Side-chain swaps in a minibinder against a DinB-like protein

The target was a DinB-like domain-containing protein from Chloroflexota: MTSRPGDDRERLVRDLEQARNELRASFQGLSDEQLTQTGAVGEWSVKDVLSHVASWEETALPDLARLARGDTPVLASIDLYAANFDPMNAMIMSLRRNLSLPQVLRELDILRADFLAAVARLPDSVLVEGQFGRVLVQITAEHDQEHAQHILEWRKQEGL

The starting design was a 63-residue minibinder: MAELFIYKKGKDVTLKFYDSDTGISFELDFKDAGEADLYAIELIIYYLKNKYPDYKIYVIDLN

The predicted pose of the binder on its target:
Amino acid sequence: MTSRPGDDRERLVRDLEQARNELRASFQGLSDEQLTQTGAVGEWSVKDVLSHVASWEETALPDLARLARGDTPVLASIDLYAANFDPMNAMIMSLRRNLSLPQVLRELDILRADFLAAVARLPDSVLVEGQFGRVLVQITAEHDQEHAQHILEWRKQEGL
Amino acid sequence: MAELFIYKKGKDVTLKFYDSDTGISFELDFKDAGEADLYAIELIIYYLKNKYPDYKIYVIDLN
């Protein structure tokens, strides 16, 4: 099938929605105690993983706004595949540790809605192959899928 | 008020953050910082600026 204007956007949005559905399914049926039980991913609980997922979308939003204006995204100067995310992830978690489970679940929904709205404002030209807007959307979908798999693996190991 | 201090000595970098309104703080040490660590520092600064738009940043060269 040949690419048409907007085909890349439609595919990327579909991938985001599918990955988010996989993430939500991965923790469906867990009790509040199970959602806050440490050890799902390293020392993190499912709640911590979801807070971390939401924080990535929050981090990406200012650059999506820049791309929508035709401005240079700040994250484009950073090799996101070479960066050591461990210190940033630990720092973010220390800042977000006091959020309650309902707050984390609410933020997961709100920030995804903000992310999708931001993608909707992007011109098609920044979502085609080789463009940084596409990279941000792809990483976001891959991030959801990766953590969905981590949660599913943990549940299988624990018989949950 | 949130403040971020960045101490540089050769390839060693230390980040110290303190928010006096909430008491939240962290310290991160990067010994012999390579390219991956420098990208991490840029990401942290980017995140903090967006999260704490009124924060003050201080870069201190200890050499």

The site combined a nonpolar helical patch on the target (Pro87, Met88, Met91, Ile92 and Leu95), a more polar helical stretch (Glu58, Thr59 and Asp63) and a loop running from Ile78 to Asn84. The binder laid its helix across these regions, with its third strand along the nonpolar patch. All structures and effects on binding described here were computed, not measured. Each mutant was made from the best design so far, called the baseline, and compared with it.

1. For A36Y+Y47H, predicted binding suffered. In the binder's helix, Ala36 had made a backbone hydrogen bond with target Asn84, and Tyr47 had rested on target Met88, Met91 and Ile92. The mutant could not be placed reliably on the target. Crowding at the loop or lost nonpolar contact may have been responsible, but the swaps could not be judged separately. The starting design remained the baseline.

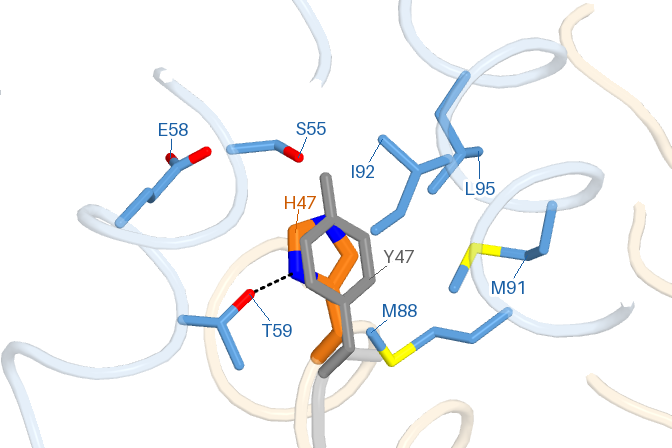
Y47H is shown with the old side chain in gray, the new one in orange and target residues, including Met88, Met91 and Ile92, in blue. The close-ups each come from a single predicted structure, whose polar contacts are dashed; the description keeps to bonds found in a majority of the models.

2. Once L48F+K51R was introduced, the binder was predicted to hold the target about as before. Arginine kept the salt bridge from binder position 51 to target Glu58, as suits another long, positive side chain. Neither leucine nor phenylalanine at helix position 48 touched the target consistently. The baseline did not change.

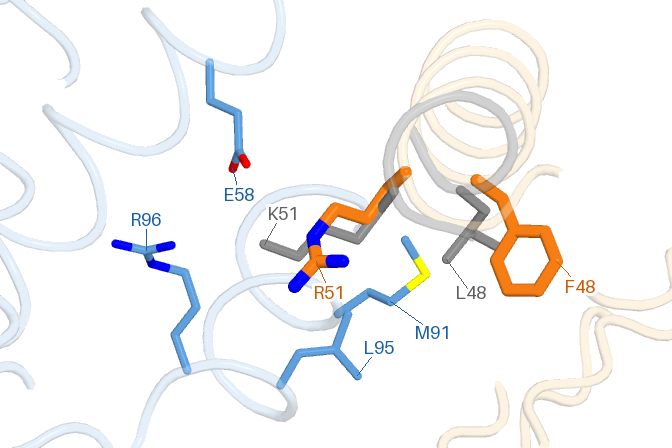
K51R and L48F are shown with target Glu58, Met91, Leu95 and Arg96.

3. With A36F+Y46R, the mutant likely ranked below the baseline in predicted binding. Tyr46 on the binder's helix had hydrogen-bonded to the backbone of target Thr59 and Asp63 while lying against target Val74 and Leu75. Arginine may have been a poor substitute for that ring, or phenylalanine too bulky at position 36. No dependable binding pose emerged, and both swaps were dropped.

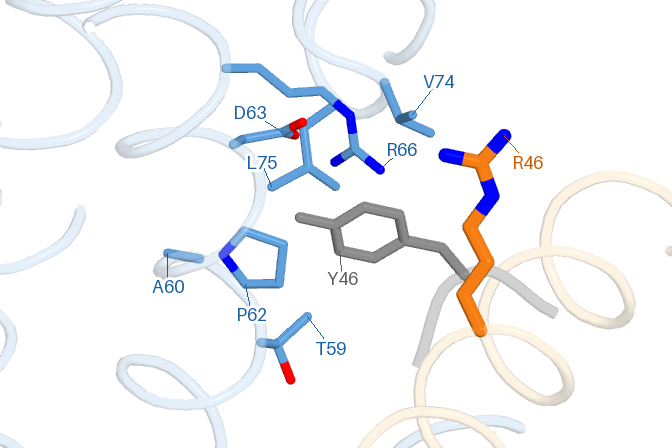
Y46R is shown with target Thr59, Asp63, Arg66, Val74 and Leu75.

4. In the case of L43Y, predicted binding improved. Leu43, midway along the binder's helix, had touched target Ile78, Phe85 and Met88. Tyrosine kept the Met88 contact, reached target Trp56, Thr59, Leu75 and Leu80, and hydrogen-bonded to Thr59, although binder Tyr46 lost its bond to that residue's backbone. The pocket apparently suited a longer side chain with a nonpolar ring and a polar tip. This mutant became the baseline.

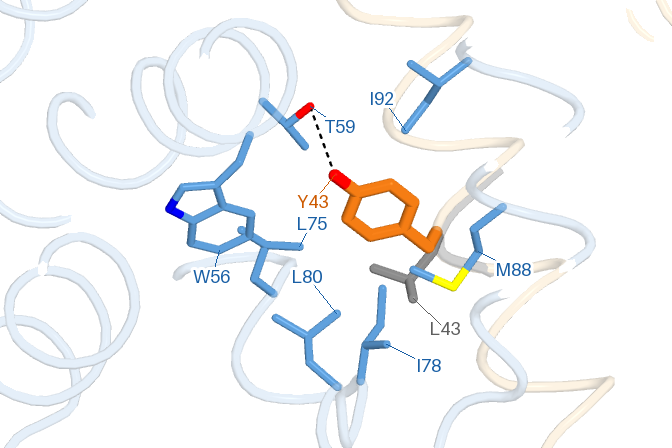
L43Y is shown with target Trp56, Thr59, Leu75, Leu80 and Met88.

5. Once E42A+Y47H was in place, the binder was predicted to grip the target more tightly. In the baseline, binder Tyr47 had come to lie against target Ser55, Thr59, Met91 and Leu95, with a hydrogen bond to Glu58. The smaller histidine bonded to Thr59 instead and stayed against Met91, while binder Ala42 touched target Ile78 as the glutamate had. Histidine may have fitted better beside binder Tyr43, which now also reached target Met91, but neither swap was tested alone. Both were carried forward.

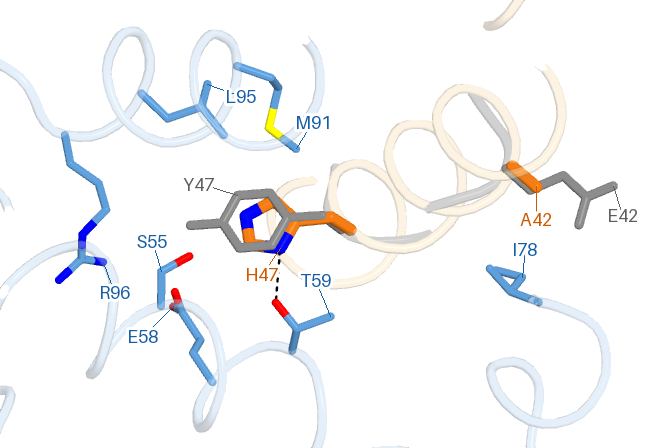
Y47H and E42A are shown with target Glu58, Thr59, Ile78 and Met91.

6. With F30R+L48R, the mutant was expected to rank far below the baseline as a binder. Phe30 on the binder's third strand had covered target Pro87, and Leu48 on its helix had by now settled against target Leu95. The mutant had no trustworthy pose, plausibly because charged groups are costly to bury against nonpolar surfaces. It was set aside.

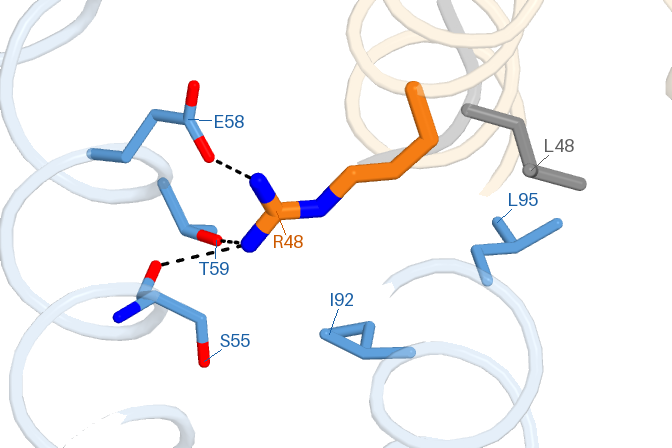
L48R is shown with target Glu58, Ile92 and Leu95.

7. As for Y43L+H47Y, modelled binding suffered greatly. These swaps restored two starting residues of the binder's helix. Both still found nonpolar partners, including target Met88, but neither hydrogen-bonded to target Thr59, and binder Phe26 lost its hold on target Ser94 and Leu95. Nonpolar contact alone seemed unable to replace the bonds to Thr59. The baseline kept Tyr43 and His47.

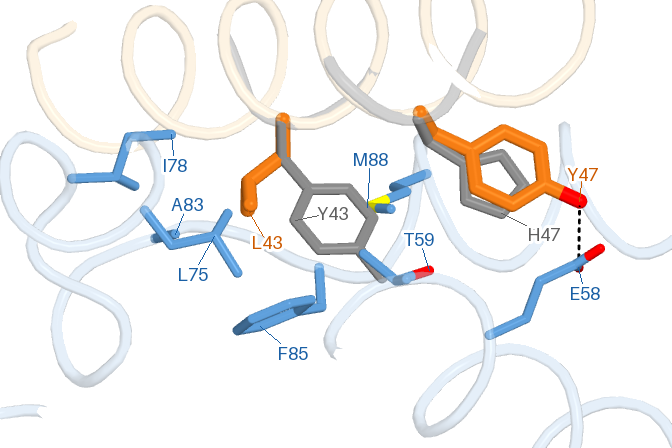
Y43L and H47Y are shown with target Thr59, Ile78, Phe85 and Met88.

8. Once E27R+I57E was made, the binder was computed to bind more tightly. The positions lay on its third and fourth strands, and neither had a lasting contact with the target before or after. Elsewhere, binder Ile44 gained a contact with target Pro87, and binder Tyr46 a hydrogen bond to the backbone of target Asp63. The contacts did not explain how the swaps brought this about. The mutant became the baseline.

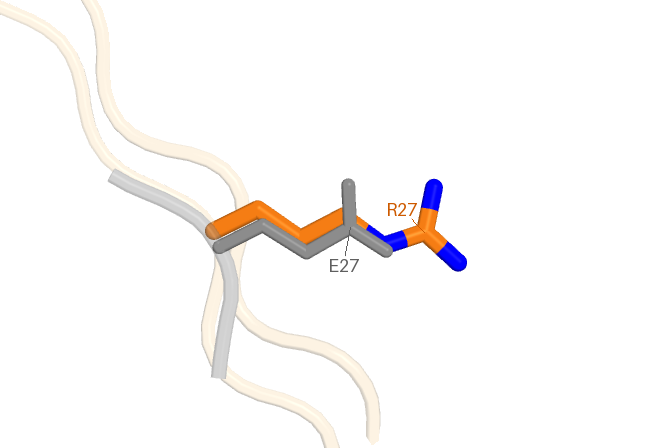
E27R is shown with no target residue near enough to draw.

9. With Y39N+Y43L, predicted binding fell far below that of the baseline. Tyr39 on the binder's helix had lain across target Ile78, Asp79, Ala82 and Ala83, whereas asparagine found no stable partner. Leucine at position 43 again lacked the bond to target Thr59, and binder Ala36 came away from target Ala83 and Asn84. The hold on both loop and pocket appeared to loosen, and neither swap was kept.

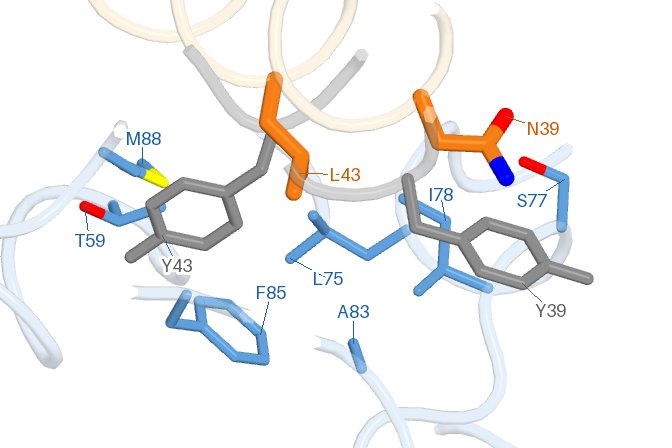
Y43L and Y39N are shown with target Thr59, Ile78, Ala83 and Met88.

10. On the matter of K51E, predicted binding suffered severely. Lys51, at the end of the binder's helix, had formed a salt bridge with target Glu58 and touched target Leu95, though it also sat near the target's positive Arg96. The mutant yielded no reliable pose. Since arginine had been tolerated here, the likely need was a positive charge facing Glu58, which glutamate would repel. Lysine stayed.

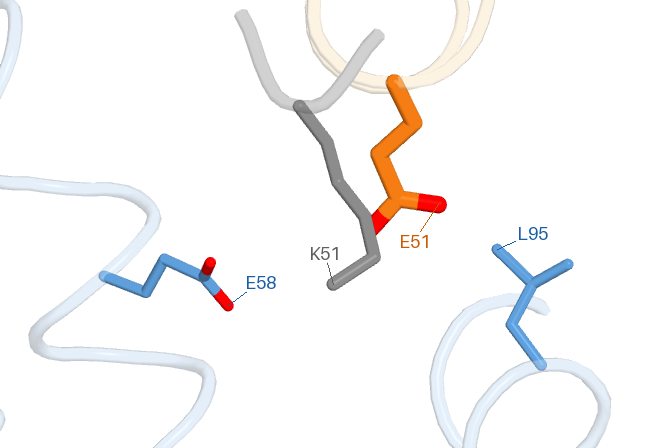
K51E is shown with target Glu58 and Leu95.

11. Once A36Y+L48V was introduced, the binder was predicted to hold the target much more loosely. Its pose shifted, and its Tyr36 lay on target Ile78, without alanine's backbone hydrogen bond to target Asn84. Binder Val48 still touched target Leu95, but binder Leu28 and Phe30 left target Pro87. The large ring may have displaced the binder, and new contacts along the third strand evidently did not compensate. The baseline stood.

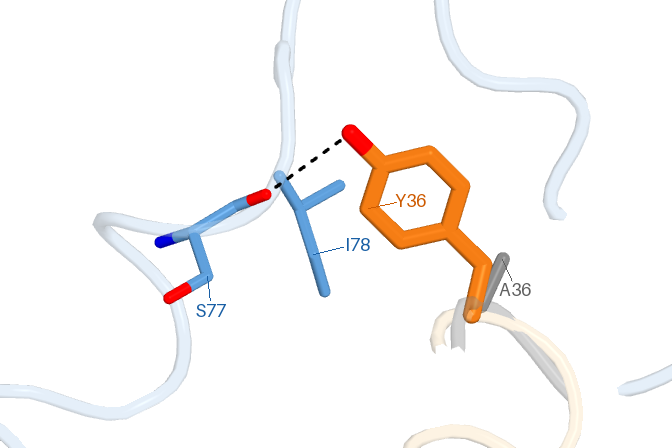
A36Y is shown with target Ser77 and Ile78, with the old binder laid onto the new pose.

12. With D37A+Y52D, the mutant likely ranked far beneath the baseline in modelled affinity. Asp37 on the binder's helix had hydrogen-bonded to target Asn84, and Tyr52 in the following binder loop had leaned on target Leu95. Alanine has no side-chain group for such a bond, and aspartate is a poor partner for leucine, so either swap could have hurt. The mutant's placement was uncertain, and it was discarded.

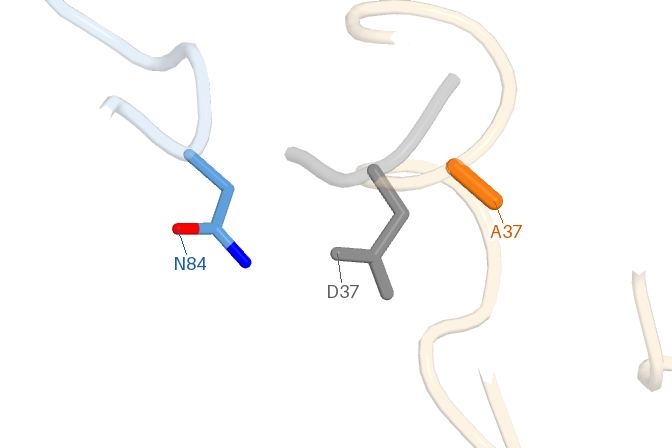
D37A is shown with target Asn84, with the mutant laid onto the earlier design's pose.

13. For A36E, predicted binding was essentially unaffected. Like alanine, binder Glu36 touched target Ala83 and Asn84 and kept the hydrogen bond to Asn84. That bond joins two backbones, so it can survive a side-chain change, and a flexible glutamate was presumably easier to accommodate than an aromatic ring. The baseline retained alanine.

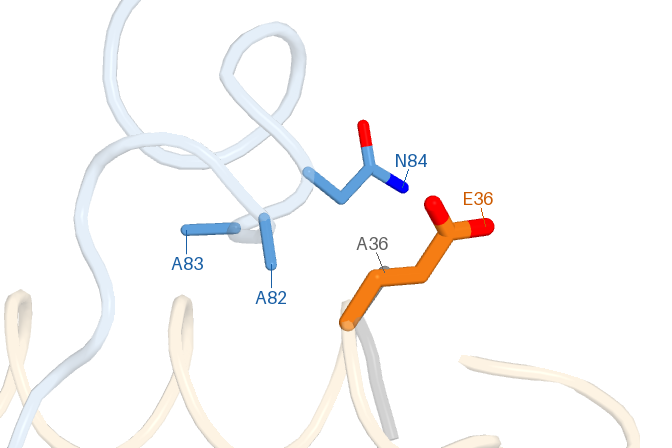
A36E is shown with target Ala82, Ala83 and Asn84.

14. Once A42I was in place, the binder was expected to bind much as before. Isoleucine met target Ile78, just as alanine and glutamate had at this helix position. Binder Tyr46 lost a hydrogen bond to target Arg66 and gained contact with target Asp63. Extra nonpolar bulk seemed to offer little here, and the swap was not carried forward.

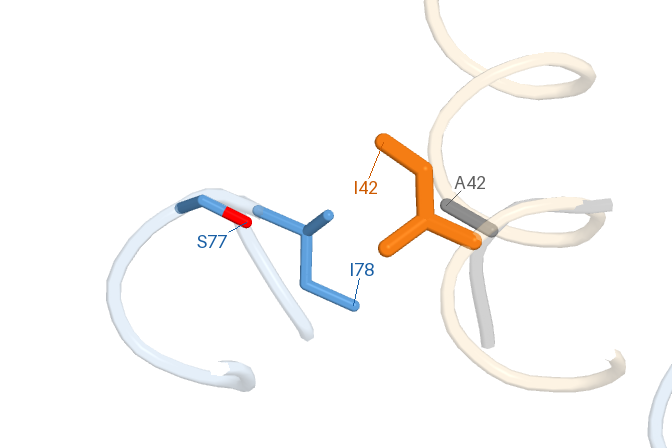
A42I is shown with target Ser77 and Ile78.

15. With A36S+I44W, the mutant was predicted to be a far weaker binder than the baseline. Ile44 on the binder's helix had nestled among target Pro87, Met88 and Met91, and binder Ala36 had sat against the target loop. Because position 36 had accepted glutamate, an oversized tryptophan was a likelier culprit than serine, though there was no credible pose to confirm it. Both swaps were dropped.

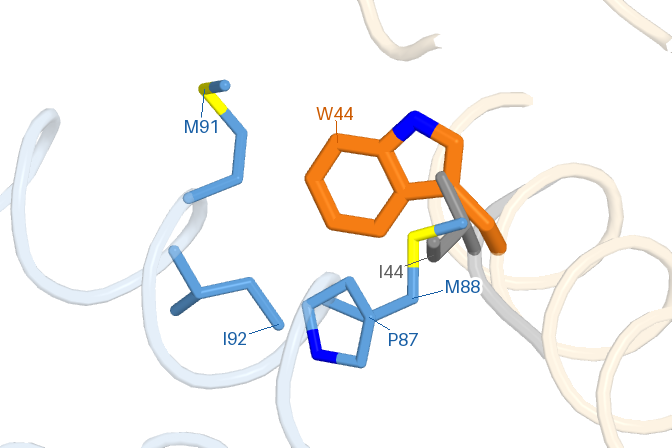
I44W is shown with target Pro87, Met88, Met91 and Ile92.

16. In the case of Y43A, computed binding suffered heavily. Alanine touched only target Phe85 and Met88, giving up tyrosine's hydrogen bond to target Thr59 and its contacts with target Leu75, Leu80 and Met91. Binder Phe17 and Phe26 also parted from target Leu95. This single swap suggested that binder Tyr43 both filled the pocket and helped seat the neighboring strands, and the tyrosine was retained.

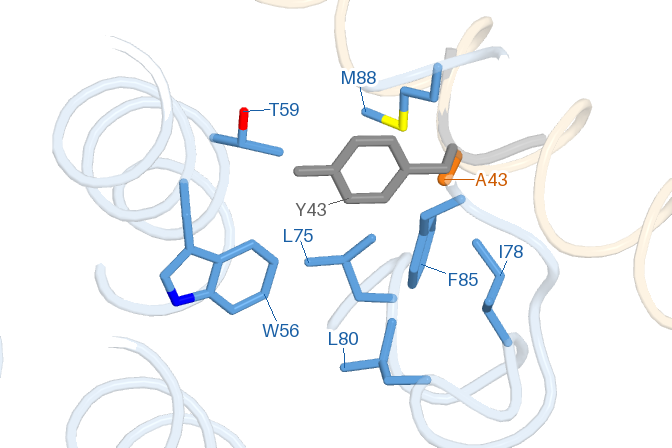
Y43A is shown with target Thr59, Leu75, Leu80, Phe85 and Met88.

17. Once I24T+Y39N was made, the binder was modelled as binding more loosely. Thr24 on its third strand still touched target Leu95, although binder Leu48 no longer did. Binder Asn39 hydrogen-bonded to the backbone of target Asp79 but lacked tyrosine's contacts with target Ile78 and Ala82. The new bond apparently did not repay the nonpolar surface lost across the two swaps. The baseline was unchanged.

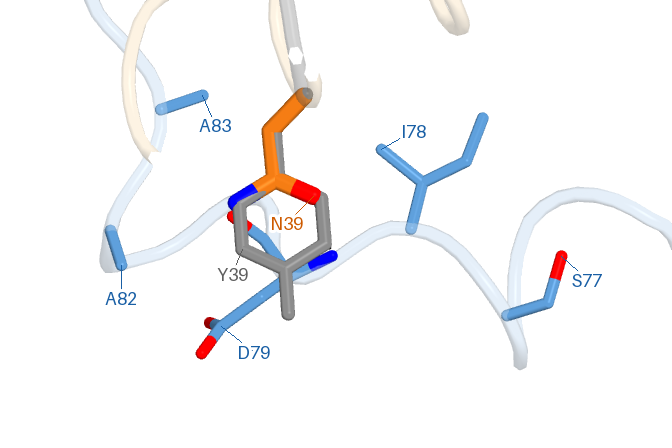
Y39N is shown with target Ile78, Asp79, Ala82 and Ala83.

18. With F26L+Y43N, the mutant ranked far below the baseline in predicted binding. Phe26 on the binder's third strand had spanned target Met91, Ser94 and Leu95, and leucine offered less surface. Asparagine, although polar, was probably too short to fill the pocket and reach target Thr59 as binder Tyr43 had. No convincing pose was found, and neither swap was kept.

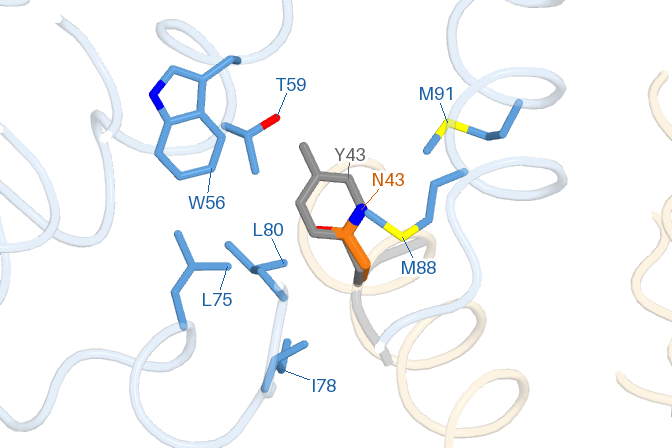
Y43N is shown with target Thr59, Leu75, Leu80 and Met88, with the mutant laid onto the earlier design's pose.

19. As for Y39N+H47Y, predicted binding suffered sharply. Binder Asn39 again bonded to the backbone of target Asp79. Binder Tyr47 lay against target Thr59, Ile92 and Leu95 without histidine's hydrogen bond to Thr59, and binder Tyr43 lost its own bond to that residue. The larger ring may have disturbed its neighbor, although the swap at position 39 could share the blame. The baseline stayed as it was.

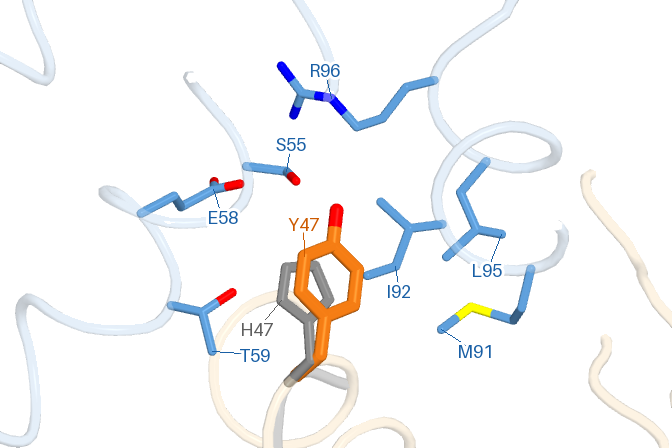
H47Y is shown with target Thr59, Met91, Ile92 and Leu95.

The best design overall was mutant 8, which carried E27R+E42A+L43Y+Y47H+I57E and was predicted, with a confidently modelled interface, to bind far better than the start: MAELFIYKKGKDVTLKFYDSDTGISFRLDFKDAGEADLYAIAYIIYHLKNKYPDYKEYVIDLN

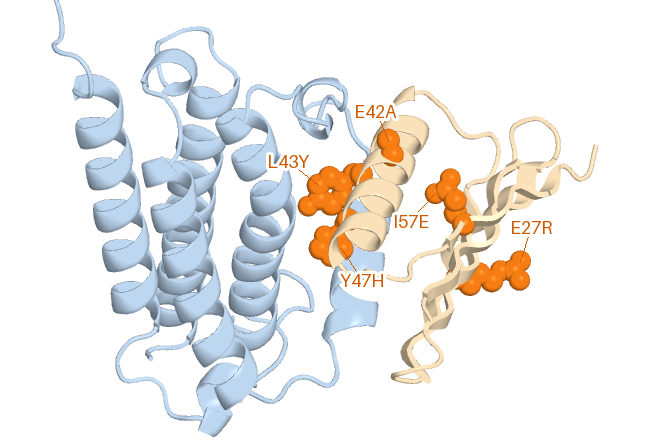
The final complex is shown with the target in pale blue, the binder in pale orange and the side chains that differ from the start as orange spheres.

Against this target, the predictions favored a binder helix that combined nonpolar packing with hydrogen bonds to target Thr59. The clearest preference was for tyrosine at binder position 43, where leucine and alanine each did worse. A compact histidine at binder position 47 appeared to complement it, though only paired swaps supported this. Binder position 51 favored lysine or arginine opposite target Glu58.

Paired swaps also pointed, less firmly, to keeping the binder's Tyr39 on the target loop, its Asp37 by target Asn84, its Tyr46 by target Asp63, and its Phe26, Phe30, Ile44, Leu48 and Tyr52 over the nonpolar patch. Binder position 42 accepted alanine or isoleucine, and position 36 alanine or glutamate, while binder Arg27 and Glu57 helped as a pair for no evident reason. The predictions argued against a smaller side chain at binder position 43 or a negative charge at 51 and, more tentatively, against large rings at 36 or 44 and new charges facing the nonpolar patch.